# Tuning a minibinder against an LptE family protein

The target is an LptE family protein from the PVC group of bacteria, and the sequence used here may be one domain of it.

Target sequence: MMSETKKTWVAGRLALGSLSLFLAAGCASYRVGSTVPDELRTIAVPVFENASGFPEIDATVTQYVLREFQREGTFKIASLEDASVKLLGKLVKSDLQSLNYDRNFGSRTSEYRYALVAEITLVERGTGKLLIDGLPVKANTTFLTHGDMLTGMQDAGPRIAKELSRAIADAVLAHWAPRNE

Starting binder, 69 residues: GFYFDDDDDDFELLYEQYYPDTDTYVAQYFYNLDDDDFVSLYAKRTGDRYYYQLFYFDDDGDLYYYYYQ

The two are predicted to dock like this:
């Protein structure tokens, strides 16, 4: 009785060892804040189209977007041919707004807000379904100029591209994010 | 398309596209360094002119590039 019961318990404990492996697999699927289906976790990001009037900002934004997805980790970067989804972007507007101008003291220091707008489309590869369709995403930054607008804009370009890329990545992930609150 | 001499597995082609209106061919290549770092190569041909732009990030996450024709 006890010998056979102990062997049954040992076999049950080996089965529990297998269950522990199953639980570890369950823990491996424990990904906080991600509800992206497993079959849609590869993404391609072709270079964004640039209709913004800001020269060469398209390549810069694209690189920052790739980096945001790689750092976040839900999507693996893949080729356009292999990816389960593709993110198409079009930079449609850049806007420069004067914020501060003080002429009373002979100062020419000006503060500007620079804004960049992308329209993003997320396409499921196999079906052609538009998961996101032309969603506007905006970022802005501020900069000071001391009479040299070109230098101020050159310094602002990377900052706004970085901010826009974060907003774009967040918008893509938000498509599947649950709204708990 | 584009060709560059590499030792296989250096860069993975992410995409390529031809634009007939301007006789322009673009390609983007990707080389993964680790979990949060990579090198990207943008290649563009218009007619018989070639343009290459290599992108990389420093440890602070600042984007740098080198280009040549």
């Amino acid at each position: 009785m006890m010998s056979e019961t102990k062997k049954t318990w040992v076999a049950g404990r080996l089965a529990l060892g297998s269950l522990s492996l199953f639980l570890a697999a369950g823990c491996a699927s424990y990904r906080v804040g991600s509800t992206v289906p497993d079959e849609l976790r590869t993404i391609a990001v072709p270079v964004f189209e640039n209709a913004s009037g800001f020269p060469e900002i398209d390549a810069t934004v694209t690189q920052y977007v790739l980096r945001e997805f790689q750092r976040e980790g839900t999507f693996k970067i893949a080729s356009l041919e292999d990816a389960s989804v593709k993110l198409l972007g079009k930079l449609v507007k850049s806007d420069l707004q004067s914020l501060n101008y003080d002429r009373n003291f002979g100062s020419r220091t000006s503060e500007y807000r620079y804004a960049l707008v992308a329209e993003i489309t997320l396409v499921e590869r196999g079906t052609g379904k538009l998961l996101i369709d032309g969603l506007p995403v905006k970022a802005n930054t501020t900069f000071l100029t001391h009479g040299d607008m070109l230098t101020g804009m050159q310094d602002a370009g990377p900052r706004i591209a970085k901010e826009l890329s974060r907003a774009i990545a967040d918008a893509v992930l938000a498509h599947w994010a649950p709204r708990n609150e | 398309g584009f060709y560059f001499d590499d030792d296989d597995d250096d860069f993975e082609l992410l995409y390529e596209q031809y634009y007939p209106d301007t006789d322009t061919y673009v390609a983007q290549y990707f080389y993964n360094l680790d979990d949060d770092d990579f090198v990207s190569l943008y290649a563009k041909r218009t007619g018989d002119r070639y343009y290459y732009q290599l992108f990389y990030f420093d440890d602070d996450g600042d984007l740098y590039y080198y280009y040549y024709q």

The site centres on a helical stretch of the target, where nonpolar Ala59 and Leu66 and aromatic Tyr64 lie among polar Thr60, Thr62, Gln63, Arg67 and Gln70. Target loops add Pro46, Val47, Glu56 and Ile77. The binder meets this surface with five strands.

All structures and binding outcomes here come from prediction, and none has been measured. Each step makes substitutions in the parent sequence, meaning the best design so far.

## Step 1: Q28V/F55E

True or false: Q28V/F55E weakens predicted binding to the target.

Result: True, it becomes far weaker, and the binder cannot be placed reliably. In the parent, Gln28 on strand 2 only grazes the target, while Phe55 on strand 4 rests against target Ala59 and Gln63. Burying a charge in place of that ring is probably costly, though the valine may contribute.

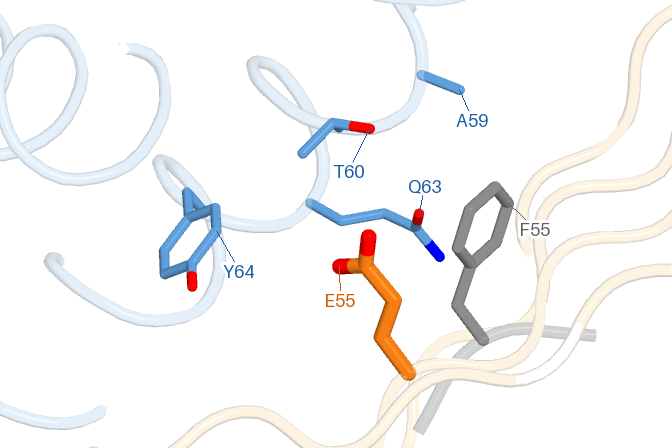
F55E beside target Ala59, Thr60, Gln63 and Tyr64, with the old side chain gray, the new one orange and target residues blue. Each close-up shows one of several predicted models, with close polar atoms joined by dashes; only those that persist from model to model count as bonds in the text.

## Step 2: L14Y/Q28W

True or false: with L14Y/Q28W, the binder is no longer predicted to bind as well as the parent sequence.

Result: True, it is predicted to bind far less well, and no dependable complex emerges. The parent's Leu14, on strand 1, sits against target Ile77 and forms a backbone hydrogen bond with target Leu80. Large rings replacing it and the lightly engaged Gln28 may overcrowd the interface.

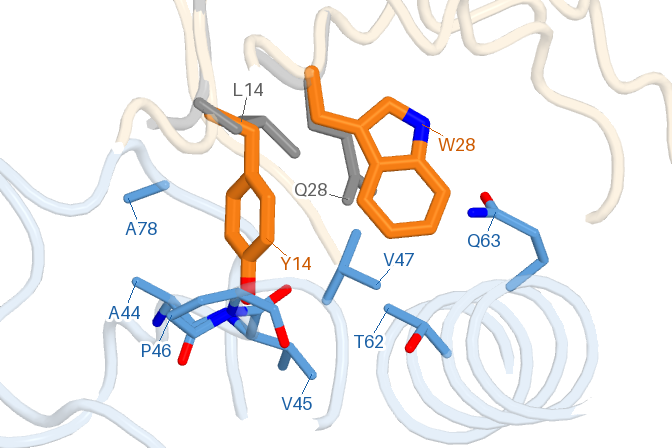
L14Y/Q28W laid onto the parent's pose, near target Pro46, Val47, Thr62, Gln63 and Ala78.

## Step 3: Q28M/D58T

Is the Q28M/D58T variant a stronger or weaker binder than the parent sequence?

Result: Stronger, by prediction. Where glutamine only brushed the surface, binder Met28 settles against target Val47, Thr62, Gln63 and Leu66, suggesting that a flexible nonpolar chain suits this patch. On strand 4, binder Thr58 gains a backbone hydrogen bond to target Arg67, where aspartate had no lasting contact. The binder also shifts, so the credit cannot be divided. Both substitutions carry forward.

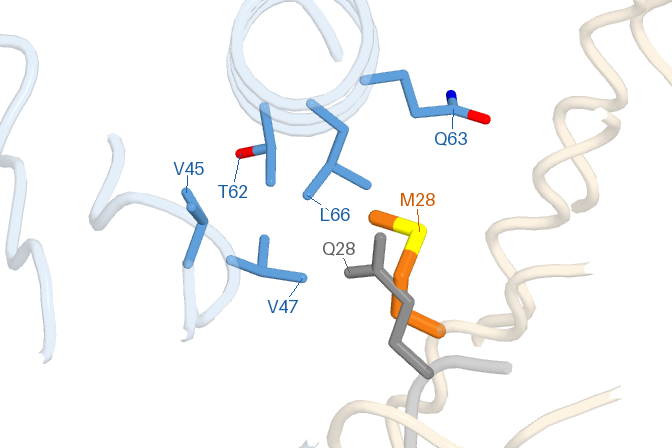
Q28M among target Val45, Val47, Thr62, Gln63 and Leu66.

## Step 4: S40N/Q53L

True or false: S40N/Q53L makes the design a weaker binder.

Result: True, predicted binding is far weaker, with no trustworthy placement. In the parent, Ser40 on strand 3 and Gln53 on strand 4 both hydrogen-bond to target Gln63, and Gln53 also bonds to target Glu56 and Thr60. A leucine side chain cannot form such bonds, and asparagine may be too large for serine's space.

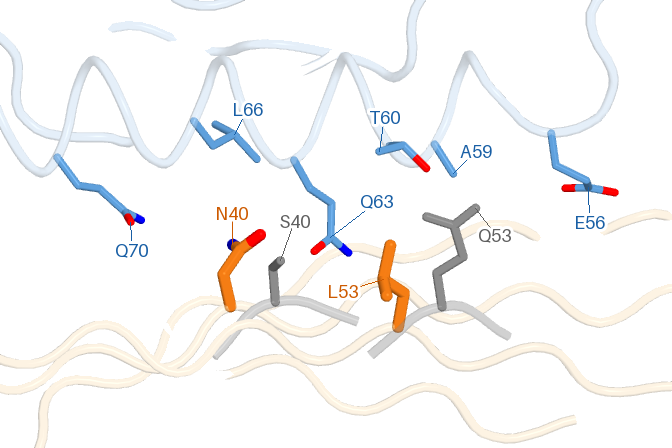
S40N/Q53L near target Glu56, Ala59, Thr60 and Gln63.

## Step 5: V26I/Y51N

True or false: with V26I/Y51N, the binder falls short of the parent sequence.

Result: True, it is expected to bind far less well. Binder position 26, on strand 2, skims target Val47 with either side chain. On strand 4, binder Tyr51 lies against target Glu56, whereas Asn51 hydrogen-bonds to it in a shifted complex. The new bond may be a poor trade for the ring's broad surface.

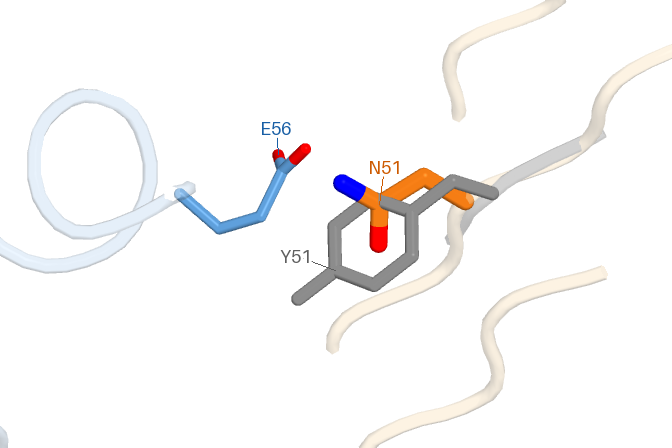
Y51N beside target Glu56.

## Step 6: Q53R/Y64R

Is the Q53R/Y64R variant stronger or weaker than the parent sequence?

Result: Weaker, as modelled. Binder Arg53 forms a salt bridge with target Glu56 but gives up glutamine's hydrogen bonds, including those to target Thr60 and Gln63. Replacing the binder's own Tyr64, on strand 5, removes a faint contact with target Pro158. The binder moves, and one charge pair seems not to repay the lost network.

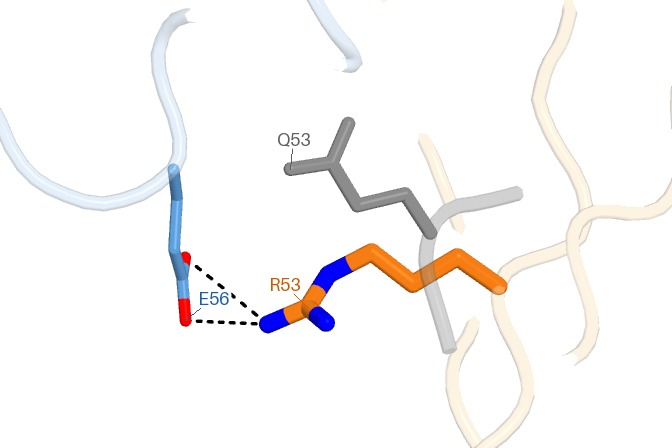
Q53R beside target Glu56, with the parent laid onto the new pose.

## Step 7: Y42F/F57Y

True or false: Y42F/F57Y weakens binding to the target.

Result: True, computed binding is far weaker, and no convincing complex forms. The parent's Tyr42, on strand 3, covers target Val47 and Ala59, while its Phe57, on strand 4, meets target Gln63, Tyr64 and Arg67. One ring loses a hydroxyl and the other gains one. The contacts do not reveal why such small changes cost so much.

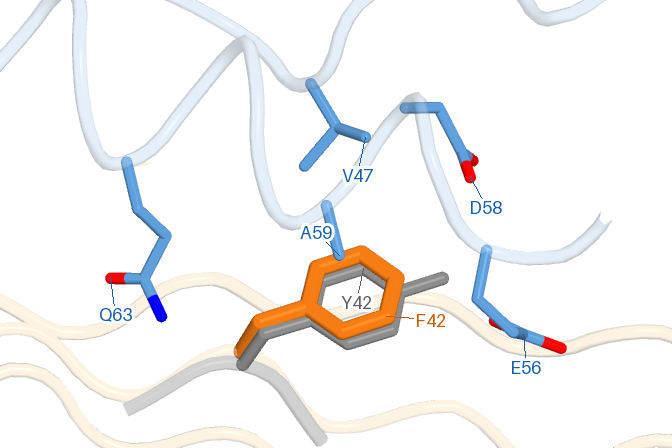
Y42F near target Val47, Glu56, Asp58, Ala59 and Gln63.

## Step 8: N32M/F55I

True or false: with N32M/F55I, the binder no longer binds as well as the parent sequence.

Result: False; it is now predicted to bind better. On strand 2, binder Met32 lies against target Gln70, replacing asparagine's hydrogen bond. Binder Ile55 keeps phenylalanine's contacts with target Gln63 and Tyr64, so a ring appears unnecessary there. As the binder shifts, its Ser40 and Gln53 gain backbone hydrogen bonds to target Gln63, although Gln53 loses some other contacts. Either substitution could be responsible, and both carry forward.

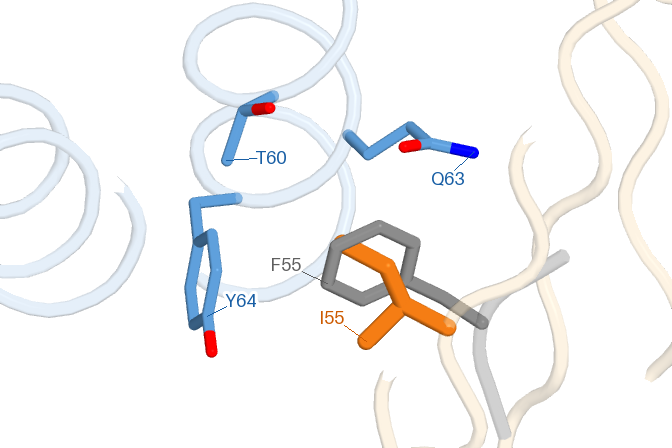
F55I beside target Thr60, Gln63 and Tyr64.

## Step 9: Y15F/F57L

Is the Y15F/F57L variant a stronger or weaker binder than the parent sequence?

Result: Far weaker, in the prediction. On strand 1, binder Phe15 still meets target Pro46 and Val47 but loses tyrosine's contact with target Leu80. Binder Leu57 keeps target Tyr64 and Arg67 but loses Gln63. Both replacements are smaller and may leave the surface less fully covered.

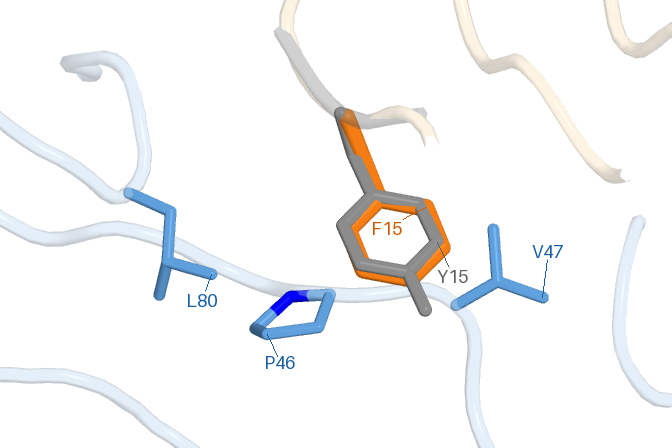
Y15F beside target Pro46, Val47 and Leu80.

## Step 10: M32N/D62P

True or false: M32N/D62P makes the design a weaker binder.

Result: True, predicted binding drops sharply. Binder Asn32 hardly reaches target Gln70. On strand 5, proline removes binder Asp62's hydrogen bond and close packing with target Tyr64. The shifted binder also loses the backbone bonds to target Gln63 gained in step 8, so several losses probably add up.

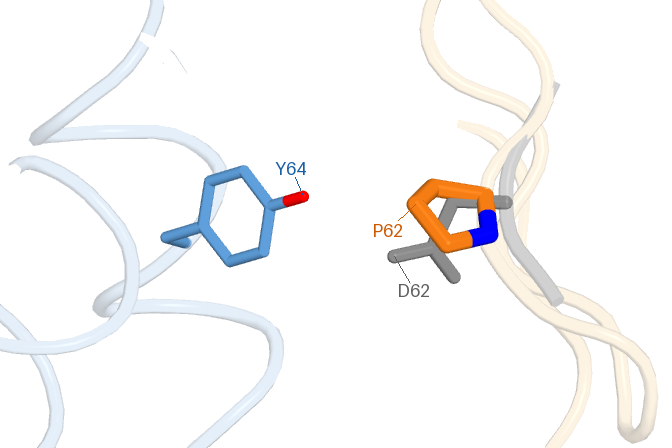
D62P beside target Tyr64, with the parent laid onto the new pose.

## Step 11: Y51S/F57E

True or false: with Y51S/F57E, the binder no longer matches the parent sequence.

Result: True, it is modelled as binding far less well, and its placement is uncertain. The binder gives up one ring against target Glu56 and another against target Gln63, Tyr64 and Arg67. Glutamate could in principle pair with that arginine, but the lost packing probably matters more.

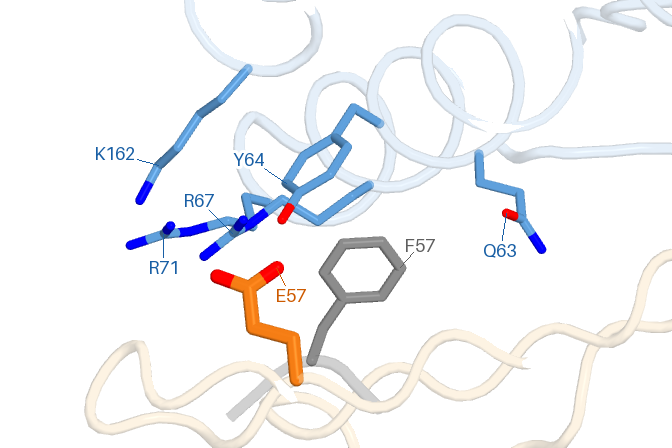
F57E laid onto the parent's pose, near target Gln63, Tyr64, Arg67, Arg71 and Lys162.

## Step 12: K44H/Y66S

Is the K44H/Y66S variant stronger or weaker than the parent sequence?

Result: Weaker, as computed. Binder Lys44, on strand 3, forms a salt bridge with target Glu56, which the shorter, mostly neutral histidine loses. Binder position 66, on strand 5, has no lasting target contact in either form. The missing bridge is the likelier cause, although the binder also shifts.

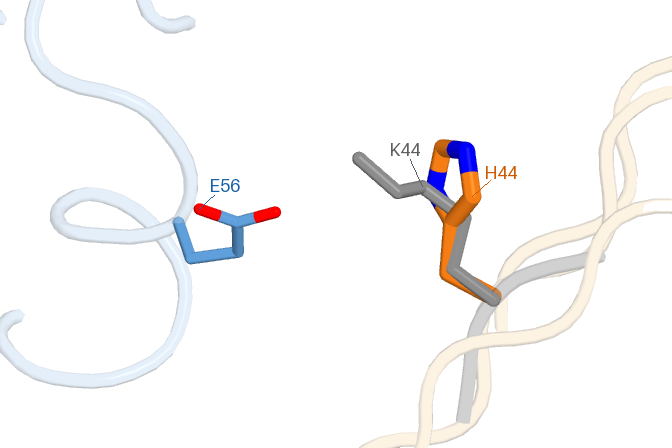
K44H beside target Glu56.

## Step 13: L13Y/F57L

True or false: L13Y/F57L weakens binding to the target.

Result: True, predicted binding is far weaker. On strand 1, binder Leu13 only grazes target Ser79. Its replacement, Tyr13, reaches target Ile77 and Ala78, but binder Leu14 loses target Leu66 and Ile77. Binder Leu57 again misses target Gln63. Two large losses involving F57L suggest that the ring matters, though neither isolates it.

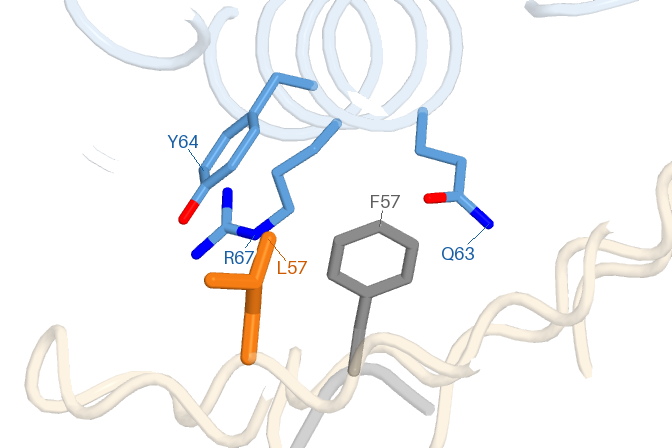
F57L beside target Gln63, Tyr64 and Arg67.

## Step 14: F38L/Q53T

True or false: with F38L/Q53T, the binder falls behind the parent sequence.

Result: True, it is expected to bind far less well. On strand 3, binder Leu38 keeps phenylalanine's contact with target Arg67 but exchanges target Leu66 for Gln70. Binder Thr53 retains a backbone bond to target Gln63, yet loses the side-chain bonds to target Thr60 and Gln63, presumably because it is too short.

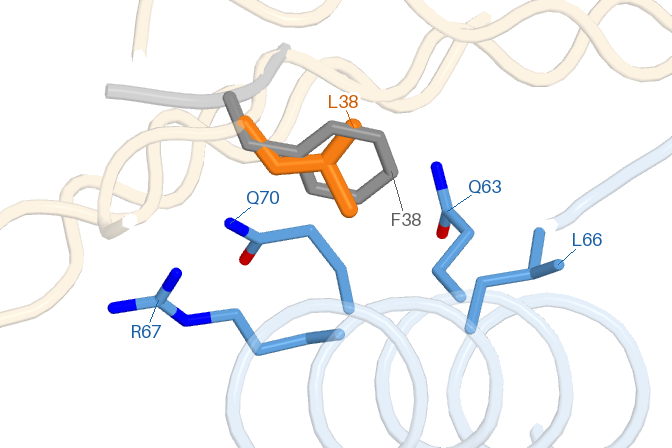
F38L near target Gln63, Leu66, Arg67 and Gln70.

## Step 15: F38I/D62E

Is the F38I/D62E variant a stronger or weaker binder than the parent sequence?

Result: Neither; predicted binding is about on par, and the parent stays. Binder Ile38 leaves target Leu66 and Arg67 for Gln70. The longer binder Glu62 keeps aspartate's contacts with target Tyr64 and adds a salt bridge to target Lys162. A loss and a gain may be cancelling.

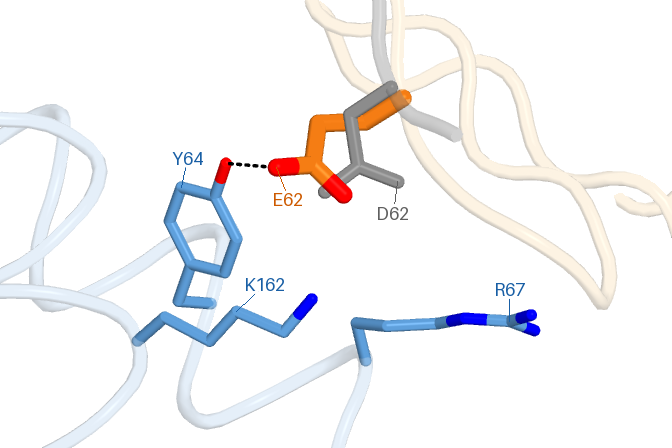
D62E near target Tyr64, Arg67 and Lys162.

## Step 16: L41P/Y51I

True or false: L41P/Y51I makes the design a weaker binder.

Result: False; predicted binding barely shifts, and the parent is kept. Binder Ile51 lies against target Glu56 as tyrosine did, suggesting that bulk matters more there than aromaticity. Binder position 41, on strand 3, only brushes target Gln63 before and after, while strand 1 rearranges its contacts. Proline usually disrupts strands, and the contacts do not explain its tolerance here.

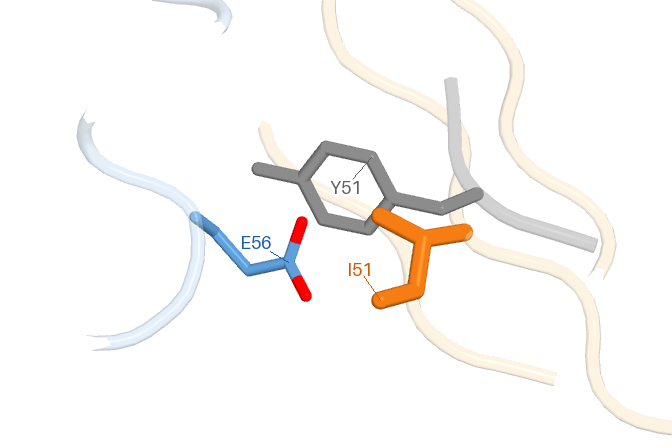
Y51I beside target Glu56.

## Step 17: F30L/F38M

True or false: with F30L/F38M, the binder no longer binds as well as the parent sequence.

Result: False; its computed binding improves. On strand 2, binder Leu30 keeps target Ile77 and adds Leu66. Binder Met38 holds target Leu66 and Arg67 while adding Gln70, a span that phenylalanine, leucine and isoleucine did not cover in steps 14 and 15. The two flexible chains may fit together better than two rings, even though binder Met28 loses target Val47. Both substitutions carry forward.

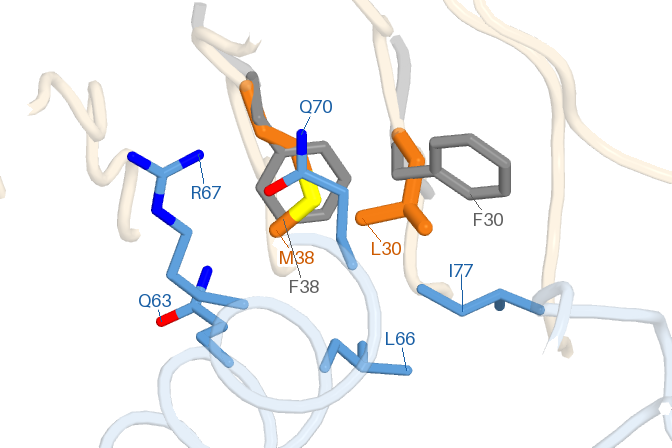
F30L/F38M among target Gln63, Leu66, Arg67, Gln70 and Ile77.

## Step 18: Y42F/D62M

Is the Y42F/D62M variant stronger or weaker than the parent sequence?

Result: Weaker, by prediction. Binder Phe42 preserves the packing against target Val47 and Ala59, while binder Met62 loses aspartate's hydrogen bond to target Tyr64. That bond is the visible loss, but the binder shifts, and Y42F also featured in step 7, so the missing hydroxyl may matter too.

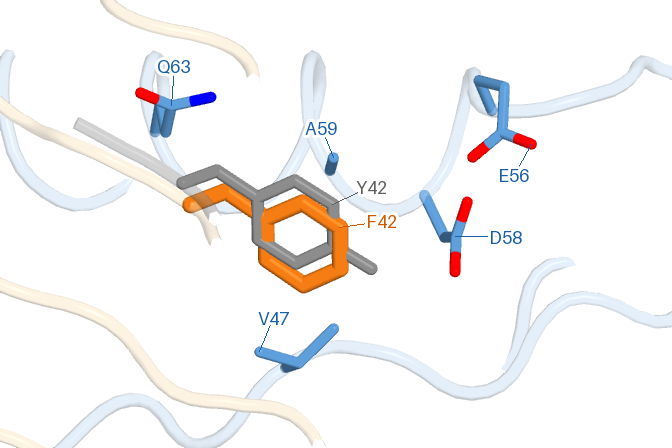
Y42F beside target Val47, Glu56, Asp58, Ala59 and Gln63.

## What this target wants from a binder

The best design combines Q28M/F30L/N32M/F38M/F55I/D58T from steps 3, 8 and 17. It is predicted to bind far better than the start, with a confidently modelled interface.

Final sequence: GFYFDDDDDDFELLYEQYYPDTDTYVAMYLYMLDDDDMVSLYAKRTGDRYYYQLIYFTDDGDLYYYYYQ

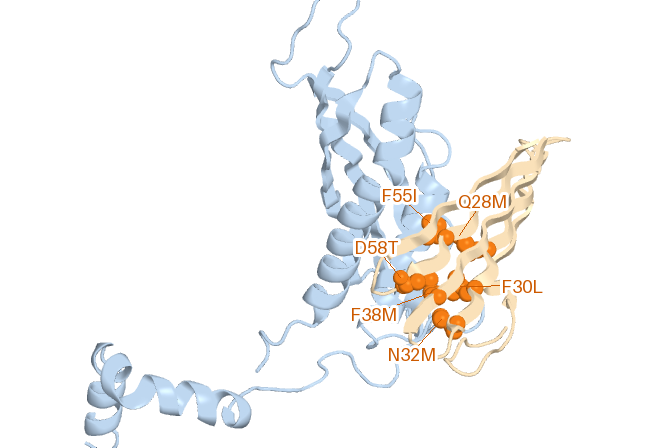
The final complex, with the target pale blue, the binder pale orange and side chains that differ from the start as orange spheres.

The predictions favor flexible nonpolar side chains along the target helix from Thr62 to Gln70: methionine at binder positions 28, 32 and 38, and leucine at 30. Binder Ile55 and Phe57 cover target Gln63 and Tyr64, while binder Leu14, Tyr15 and Tyr42 cover nonpolar loop residues such as target Ile77 and Val47.

They also favor polar partners of suitable length. Binder Ser40 and Gln53 hydrogen-bond to target Gln63, and an acidic residue at binder position 62 bonds to target Tyr64. Target Glu56 is served by binder Lys44 and a bulky side chain at binder position 51.

Because substitutions came in pairs, lessons about single positions remain inferences. With that caution, the predictions argue against glutamate at binder positions 55 or 57, other replacements of Phe57, and large rings at 14 and 28 together. They also disfavor small polar residues at 51, removing the hydroxyls of binder Tyr15 or Tyr42, and giving up the polar bonds made by binder positions 44, 53 and 62.